# Nanobody substitutions against a bacterial RidA family protein

The site on this bacterial RidA family protein posed a problem of mixed chemistry. Its helices and loops presented charged and polar groups alongside aromatic and aliphatic ones, so a nanobody (VHH) had to cover nonpolar surface while finding partners for the polar groups it buried. All structures and effects described here came from computational modelling of the interface, with no experimental measurement.

Target sequence: MLDPKSVPLSPAIAAGDFLFLSGQIAFGPDGAMAGDDIASQTHQVFRNIQAVLATHGATLENVVNATVYLTDPEDFAAFNTVYADYFPGTPPARTTVIAGLLAGARVELTVIARQSSKDTASGPGM

Starting nanobody: QVQLVESGGGLVQPGRSLRLSCAASGYELSLSGTAWYRQAPGKQRELVASITRSGVTYYADSVKGRFTISRDNGKNTVYLQMNSLKPEDTAVYYCNVVAKDYWGQGTQVTVSS

Predicted starting complex, target first:
């Protein structure tokens, strides 16, 4: 049984202006996979990414690169439909590939976000 | 300024229905996906239902067949029709704009056994 606490990774690492996130799969807060279908898993993956970004004062608007791993090419259209709503403006650069994934995941997503020191504080009063 | 205002919660008996509304101002709900989440006391907030900007819907397994999400773009409002309510549906229900992480204040739903 997979134990996420024993895995040697950081949720995110800042380097210069960039924030590198570890890949996220659809584990919910209770440690269980959020549903069997691609839509439920994609929503949970984004919730997980948003939570990590928020600990560094970032949002999805800061994401400049996304790498998407899917297990089933038949999930591509449904994945994109949900994914698009998380990036309603200009979406980040993206690579999407088919790969084997751990723990019954249908999708894994890693992102790189960009923050300058000017952006992280939201300025005075923000 | 963006505001999301949930309404329609209340105290009901098991088996009854409620309709929740999420009215938005300062943001067009048709521009992004909208989701309903719920949080019971001492529990983590969990996804209940979502609707994409193209109108595609998703439901958590625990509510499939009982709850329906819909959107009225003319009223800038998203709804959650909750039928056949159960005590385990007791929670504060929150409206969320997925891309922006905008949240409403929540509306309490209590289903007494």
């Amino acid at each position: 049984m997979l134990d996420p606490k024993s895995v040697p990774l950081s949720p995110a690492i800042a380097a210069g202006d960039f924030l590198f996130l570890s890949g996220q799969i659809a584990f919910g807060p209770d440690g269980a996979m959020a549903g069997d279908d691609i839509a439920s898993q994609t929503h949970q993956v984004f919730r997980n990414i948003q939570a990590v970004l928020a600990t560094h004062g970032a949002t999805l608007e800061n994401v400049v690169n996304a790498t998407v791993y899917l297990t089933d090419p038949e999930d591509f259209a449904a994945f994109n439909t949900v994914y698009a709503d998380y990036f309603p403006g200009t979406p980040p650069a993206r690579t999407t590939v088919i790969a084997g994934l751990l723990a019954g995941a249908r999708v894994e997503l890693t992102v790189i976000a960009r923050q300058s020191s000017k952006d992280t504080a939201s300025g005075p009063g923000m | 300024q963006v505001q999301l205002v949930e309404s329609g919660g209340g105290l009901v008996q098991p088996g009854r229905s409620l309709r929740l509304s999420c009215a938005a101002s300062g943001y067009e709900l048709s521009l992004s996906g909208t989701a309903w989440y719920r949080q019971a006391p001492g529990k983590q907030r969990e996804l209940v239902a979502s609707i994409t900007r193209s109108g595609v819907t998703y439901y958590a397994d625990s509510v499939k067949g009982r709850f329906t999400i819909s959107r009225d773009n003319g009223k800038n409002t998203v709804y959650l029709q909750m039928n056949s309510l159960k005590p385990e549906d007791t929670a504060v229900y929150y409206c969320n704009v997925v891309a922006k992480d905008y949240w409403g204040q929540g509306t309490q739903v209590t289903v007494s056994s």

Residues are numbered sequentially along each chain, not by an antibody scheme. In the starting model, the binder's CDR1 and CDR2 gathered around the target's Asp85, CDR3 reached Gln50, Glu61, Tyr86 and Pro88, and the framework lay against His43 and Arg47. Each variant was made from, and compared with, the best design up to that point, called the parent.

## 1. A99S in CDR3

After A99S, the binder was predicted to hold the target more tightly than the starting design did. Ser99 packed against the target's Tyr86 and Pro88, just as Ala99 had. Serine adds a hydroxyl with little extra bulk, but no new hydrogen bond appeared, so the contacts did not explain the gain. A99S was carried forward.

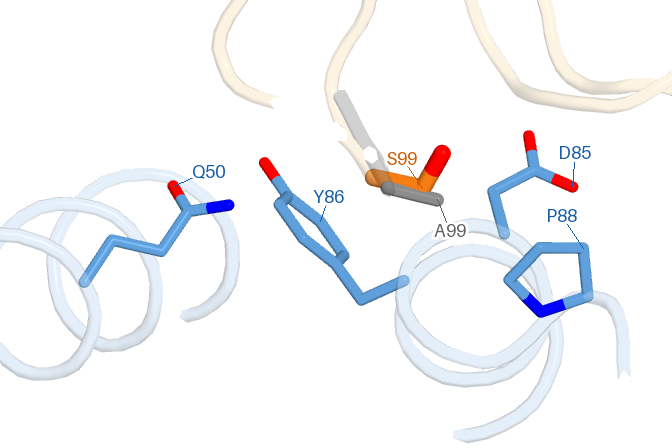
A99S near the target's Gln50, Asp85, Tyr86 and Pro88, with the old side chain gray, the new one orange and target residues blue. In every panel, a dashed line is a polar contact in that particular model; the text follows the consensus of the predictions, so the two can differ.

## 2. S99F in CDR3

For the binder carrying S99F, the modelled association was strongly disfavored relative to the parent. Phe99 still lay against the target's Tyr86 and Pro88, and its backbone gained a hydrogen bond to Gln50. Tyrosine and proline are often good partners for an aromatic ring, but here there may have been too little room for one. The parent kept Ser99.

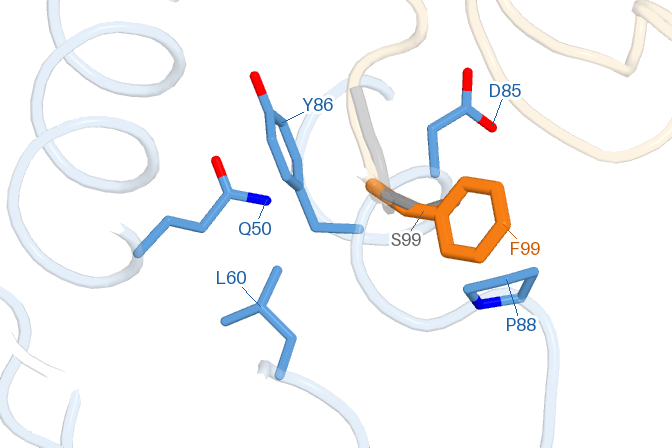
S99F with the target's Gln50, Leu60, Asp85, Tyr86 and Pro88.

## 3. G33H in CDR1

Edited by G33H, the binder was expected to bind far less strongly. The parent's Gly33 hydrogen-bonded through its backbone to the target's Asp85, whereas the variant could not be placed reliably on the target. The absence of a side chain probably allowed that close backbone approach, and Gly33 stayed.

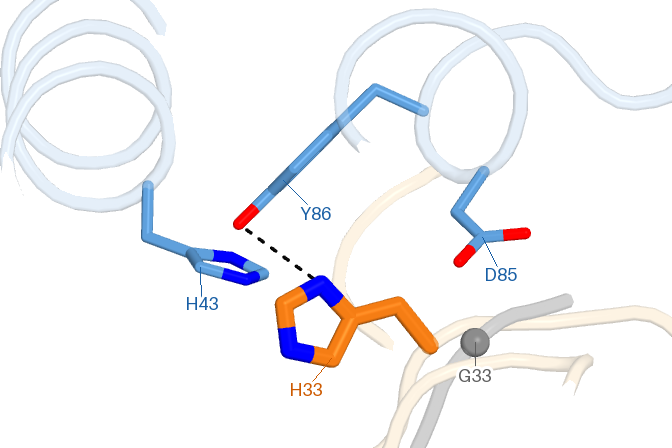
G33H with the target's His43, Asp85 and Tyr86.

## 4. G33K in CDR1

With G33K, the predicted association deteriorated sharply. Lysine could in principle pair with the target's Asp85, yet again no dependable binding arrangement emerged. The similar results for a ring and a flexible cation suggested that the position needed glycine's small size or backbone freedom, and the parent was unchanged.

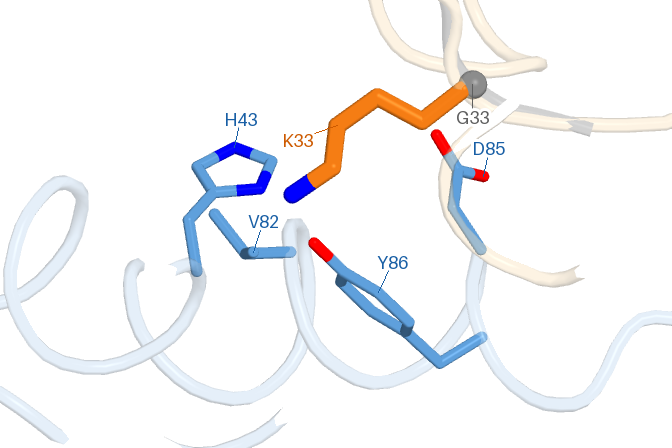
G33K, laid onto the parent's pose, with the target's His43, Val82, Asp85 and Tyr86.

## 5. T52L in CDR2

After T52L, the modelled binder held the target more tightly than the parent did. Thr52 had rested on the target's Thr81 and Asp85, and Leu52 kept both while also reaching Val82. The longer aliphatic side chain probably covered the nonpolar part of this helix more fully. T52L joined A99S in the parent.

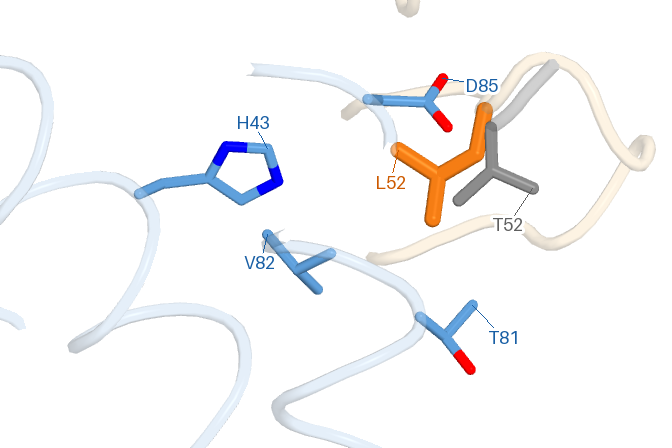
T52L with the target's His43, Thr81, Val82 and Asp85.

## 6. Y58S in CDR2

For the Y58S variant, the computed association was on par with the parent's. Tyr58 had packed against the target's Ala39 and Ser40, while Ser58 only grazed Ala39 and His43. Since removing the ring made so little difference, its packing seemed to offer little net benefit. The substitution was not kept.

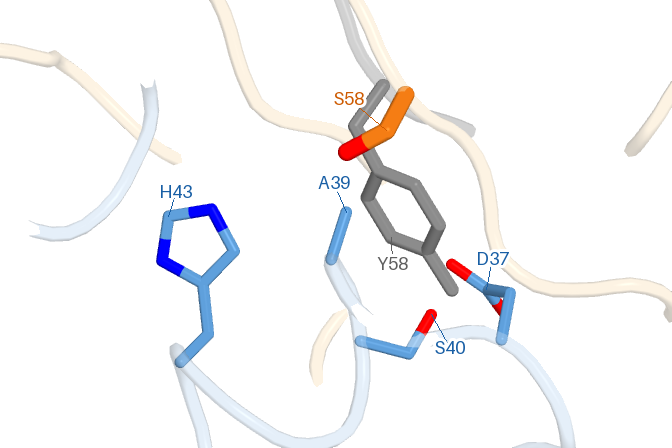
Y58S with the target's Asp37, Ala39, Ser40 and His43.

## 7. S99M in CDR3

Given S99M, the binder was expected to bind less strongly. Met99 kept serine's contacts with the target's Tyr86 and Pro88 and added a backbone hydrogen bond to Gln50. Elsewhere, the binder's Tyr37 gained a hydrogen bond to the target's Arg47, but its Ser32 lost the one to the Asp85 backbone. Fitting the longer side chain may have shifted the binder at CDR1's expense. Ser99 remained.

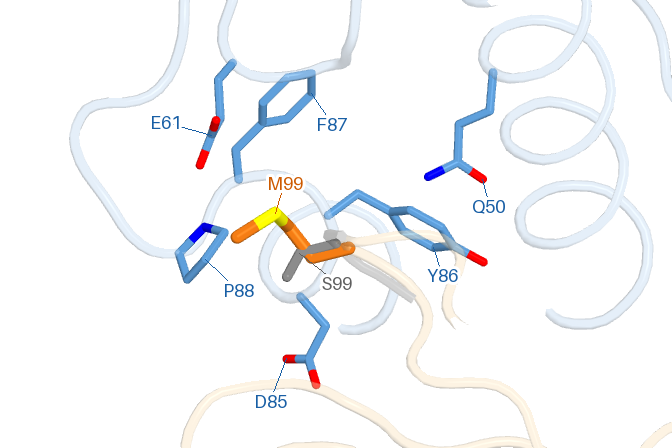
S99M with the target's Gln50, Glu61, Asp85, Tyr86, Phe87 and Pro88.

## 8. S32R in CDR1

With S32R, the modelled association weakened greatly. Ser32 had hydrogen-bonded to the backbone of the target's Asp85, whereas Arg32 lay against Pro88 and formed no salt bridge. The binder's framework Gln44 picked up contacts with the target's Gly28 and Asp30, which apparently could not make up for the loss of the short polar link. The parent stood.

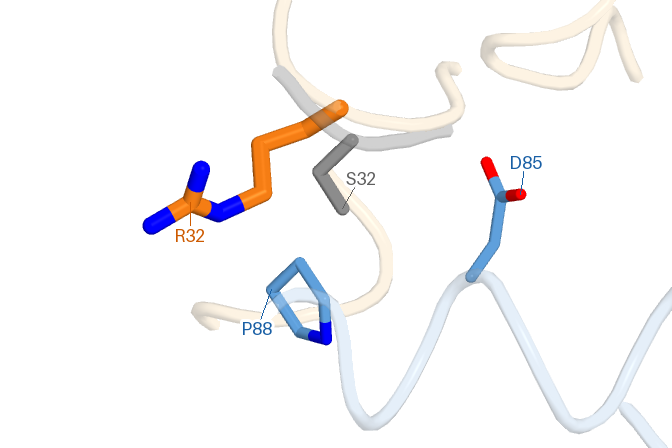
S32R with the target's Asp85 and Pro88.

## 9. S99T in CDR3

After S99T, the predicted hold on the target was looser than the parent's. Thr99 still packed on the target's Tyr86 and Pro88 and gained the backbone hydrogen bond to Gln50, while the binder's Gln44 reached Gly28 and Asp30. However, the binder's Ser32 and Val98 both lost their contacts with Asp85. Even one added methyl group seemed to disturb the fit, consistent with limited room at position 99, and serine was retained.

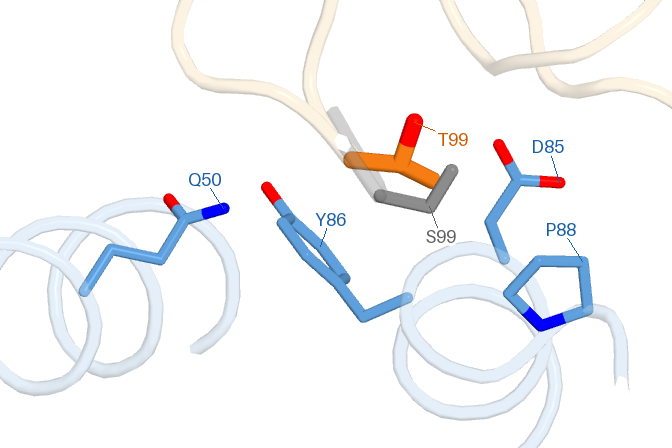
S99T with the target's Gln50, Asp85, Tyr86 and Pro88.

## 10. D101P in CDR3

For the binder with D101P, association was predicted to be less favorable than for the parent. Asp101 had leaned on the target's Gln50, but Pro101 made no persistent contact with the target. Proline also restricts the backbone and removes its NH, so a change in loop shape may have contributed. Asp101 stayed.

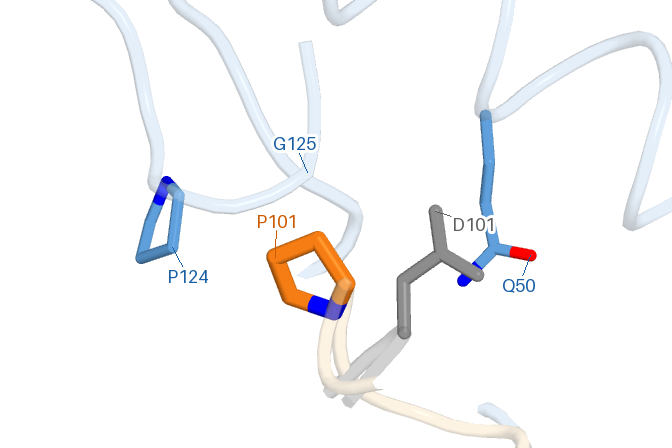
D101P with the target's Gln50, Pro124 and Gly125.

## 11. S32M in CDR1

Edited by S32M, the binder was computed to bind less strongly. Like arginine, methionine traded serine's hydrogen bond to the target's Asp85 backbone for packing on Pro88. The binder's Arg45 also came close to the like-charged Arg47 of the target. Both results at position 32 suggested that the hydrogen bond was worth more than contact with the proline, and Ser32 was kept.

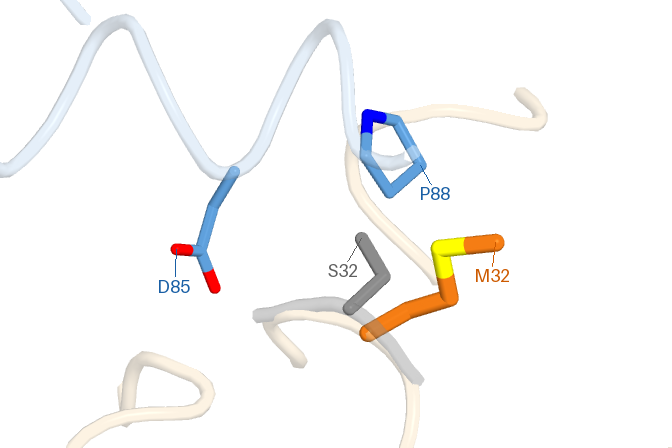
S32M with the target's Asp85 and Pro88.

## 12. L52E in CDR2

With L52E, the predicted association deteriorated. Glu52 kept leucine's packing on the target's Thr81, Val82 and Asp85 and added a hydrogen bond to His43. It also brought a negative charge close to Asp85, and that repulsion, along with the cost of burying a carboxylate, probably outweighed the new bond. Leu52 remained.

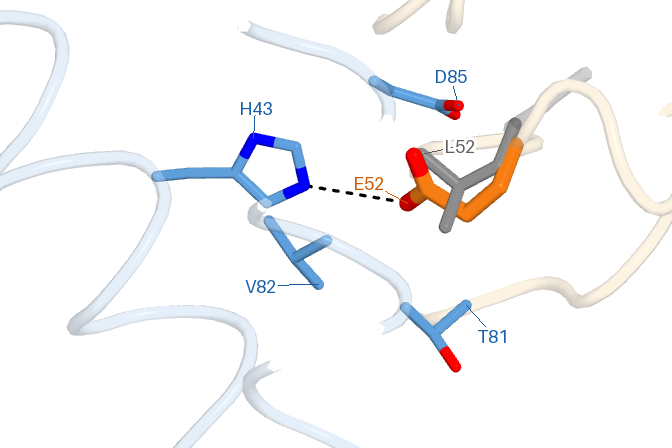
L52E with the target's His43, Thr81, Val82 and Asp85.

## 13. V98Y in CDR3

After V98Y, the binder was modelled as holding the target much more loosely than the parent did. Tyr98 preserved valine's backbone hydrogen bond to the target's Gln50 and its packing on Asp85 and Tyr86, and it also reached His43 and hydrogen-bonded to Asp85. However, the binder's Ser32 lost its bond to the Asp85 backbone, and its Val56 left Thr81. The ring may have wedged CDR1 and CDR2 out of position, and the substitution was dropped.

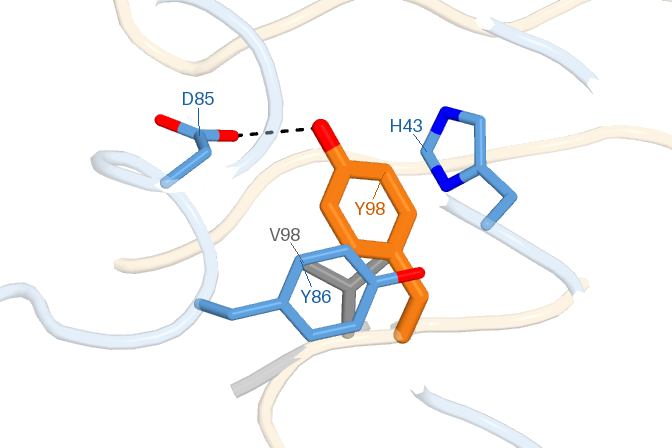
V98Y with the target's His43, Asp85 and Tyr86.

## 14. L52H in CDR2

For the L52H variant, the computed association was heavily disfavored relative to the parent. His52 touched the same target residues as leucine and added hydrogen bonds to Asp85 and the Thr81 backbone. Next to it, the binder's Arg53 lost its salt bridge and packing with Asp85. The imidazole may have displaced a more valuable partner for that carboxylate, so the parent kept leucine.

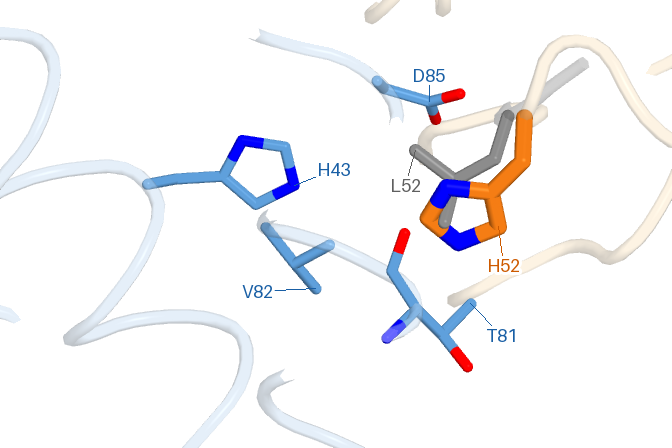
L52H with the target's His43, Thr81, Val82 and Asp85.

## 15. L52F in CDR2

Given L52F, the binder was predicted to bind much less strongly. Phe52, like leucine, covered the target's Thr81, Val82 and Asp85, but the binder's Val56 lost contact with Thr81. That loss alone hardly explained so large an effect. Together with the histidine result, it suggested that a rigid ring fitted this spot poorly. Leu52 stayed.

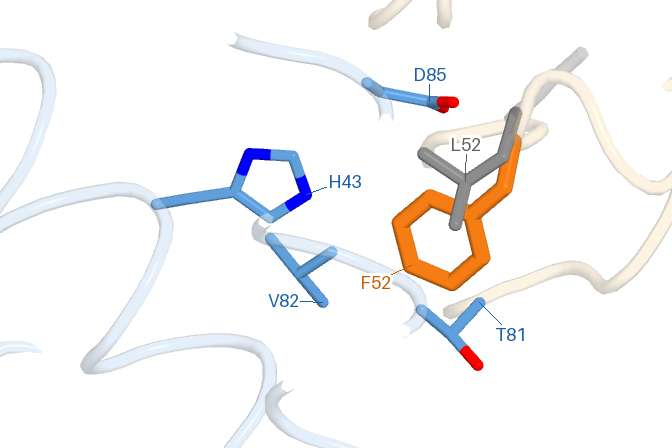
L52F with the target's His43, Thr81, Val82 and Asp85.

## 16. Y58H in CDR2

With Y58H, the modelled association improved. His58 kept tyrosine's packing on the target's Ala39 and replaced its packing on Ser40 with a hydrogen bond, while the binder's Gln44 settled against Asp30. Because tyrosine and serine had performed alike here, the gain plausibly came from a polar group at the right distance for Ser40. Y58H was carried forward with T52L and A99S.

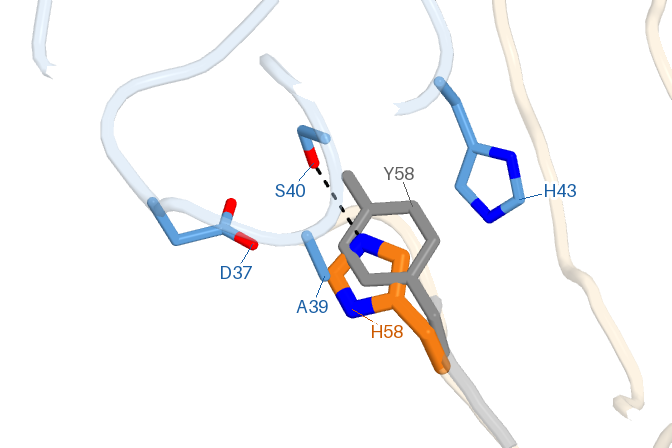
Y58H with the target's Asp37, Ala39, Ser40 and His43.

## 17. L31D in CDR1

After L31D, the binder was expected to hold the target about as tightly as the parent did. Both Leu31 and Asp31 only brushed the target's Pro88. The position probably lay far enough toward solvent to accept either a hydrophobic or a charged side chain. The substitution was not adopted.

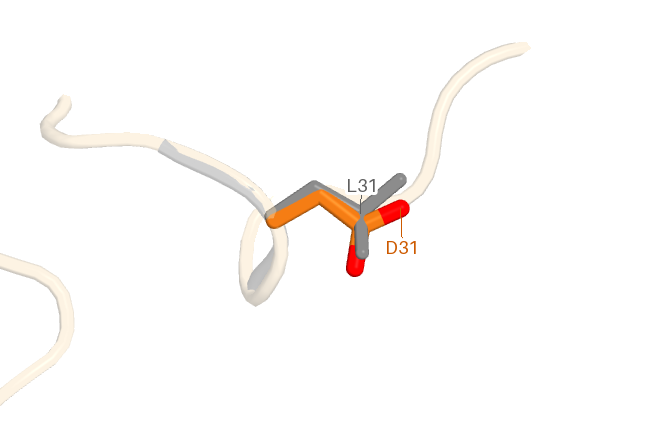
L31D, with no target residue close enough to be drawn.

## 18. R53Y in CDR2

For the binder carrying R53Y, the predicted association was far less favorable than the parent's. Arg53 had formed a salt bridge and a backbone hydrogen bond with the target's Asp85, bonded to the backbones of Ala84 and Pro88, and packed on Asp85 and Pro88. With tyrosine, no reliable complex was obtained, probably because it offered neither the charge nor the multiple hydrogen-bond donors of arginine. Arg53 was retained.

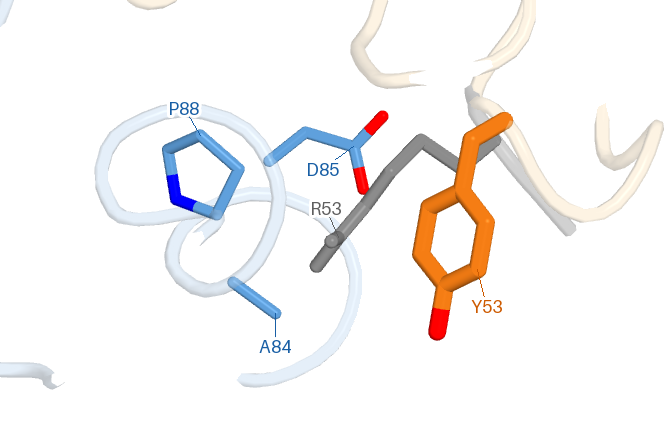
R53Y, laid onto the parent's pose, with the target's Ala84, Asp85 and Pro88.

## The final design

The best design combined T52L, Y58H and A99S. It was predicted to bind far more strongly than the starting nanobody, and its interface was modelled with confidence.

Final nanobody: QVQLVESGGGLVQPGRSLRLSCAASGYELSLSGTAWYRQAPGKQRELVASILRSGVTHYADSVKGRFTISRDNGKNTVYLQMNSLKPEDTAVYYCNVVSKDYWGQGTQVTVSS

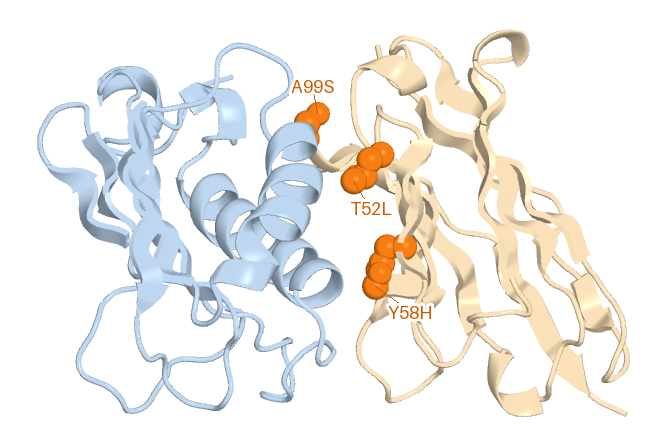
The final complex, with the target pale blue, the binder pale orange and the side chains that differ from the start shown as orange spheres.

## What this target wants from a binder

The predictions favored a close fit around the target's Asp85. On the binder, that meant a short hydrogen-bonding serine at 32, glycine at 33, a compact valine at 98, and arginine at 53 to meet the carboxylate and nearby backbone. They also favored aliphatic leucine at 52 over the target's Thr81 and Val82, histidine at 58 within reach of Ser40, and a small residue at 99 beside Tyr86 and Pro88, with serine preferred to alanine. At 101, aspartate was preferred to proline, while position 31 accepted leucine or aspartate.

The rest of the modelled interface included the binder's Tyr37 and Trp103 on the target's Arg47, Leu47 and Ser50 at His43, and a salt bridge from Lys100 to Glu61. These positions were never varied, so their preferences remained unknown.

The models argued against long or bulky side chains at 32, 33 and 99, rings at 52, 53 and 98, and an acid at 52 next to the target's Asp85. Added hydrogen bonds were a poor guide on their own, since several variants gained them while losing existing contacts with Asp85 and were predicted to bind more weakly.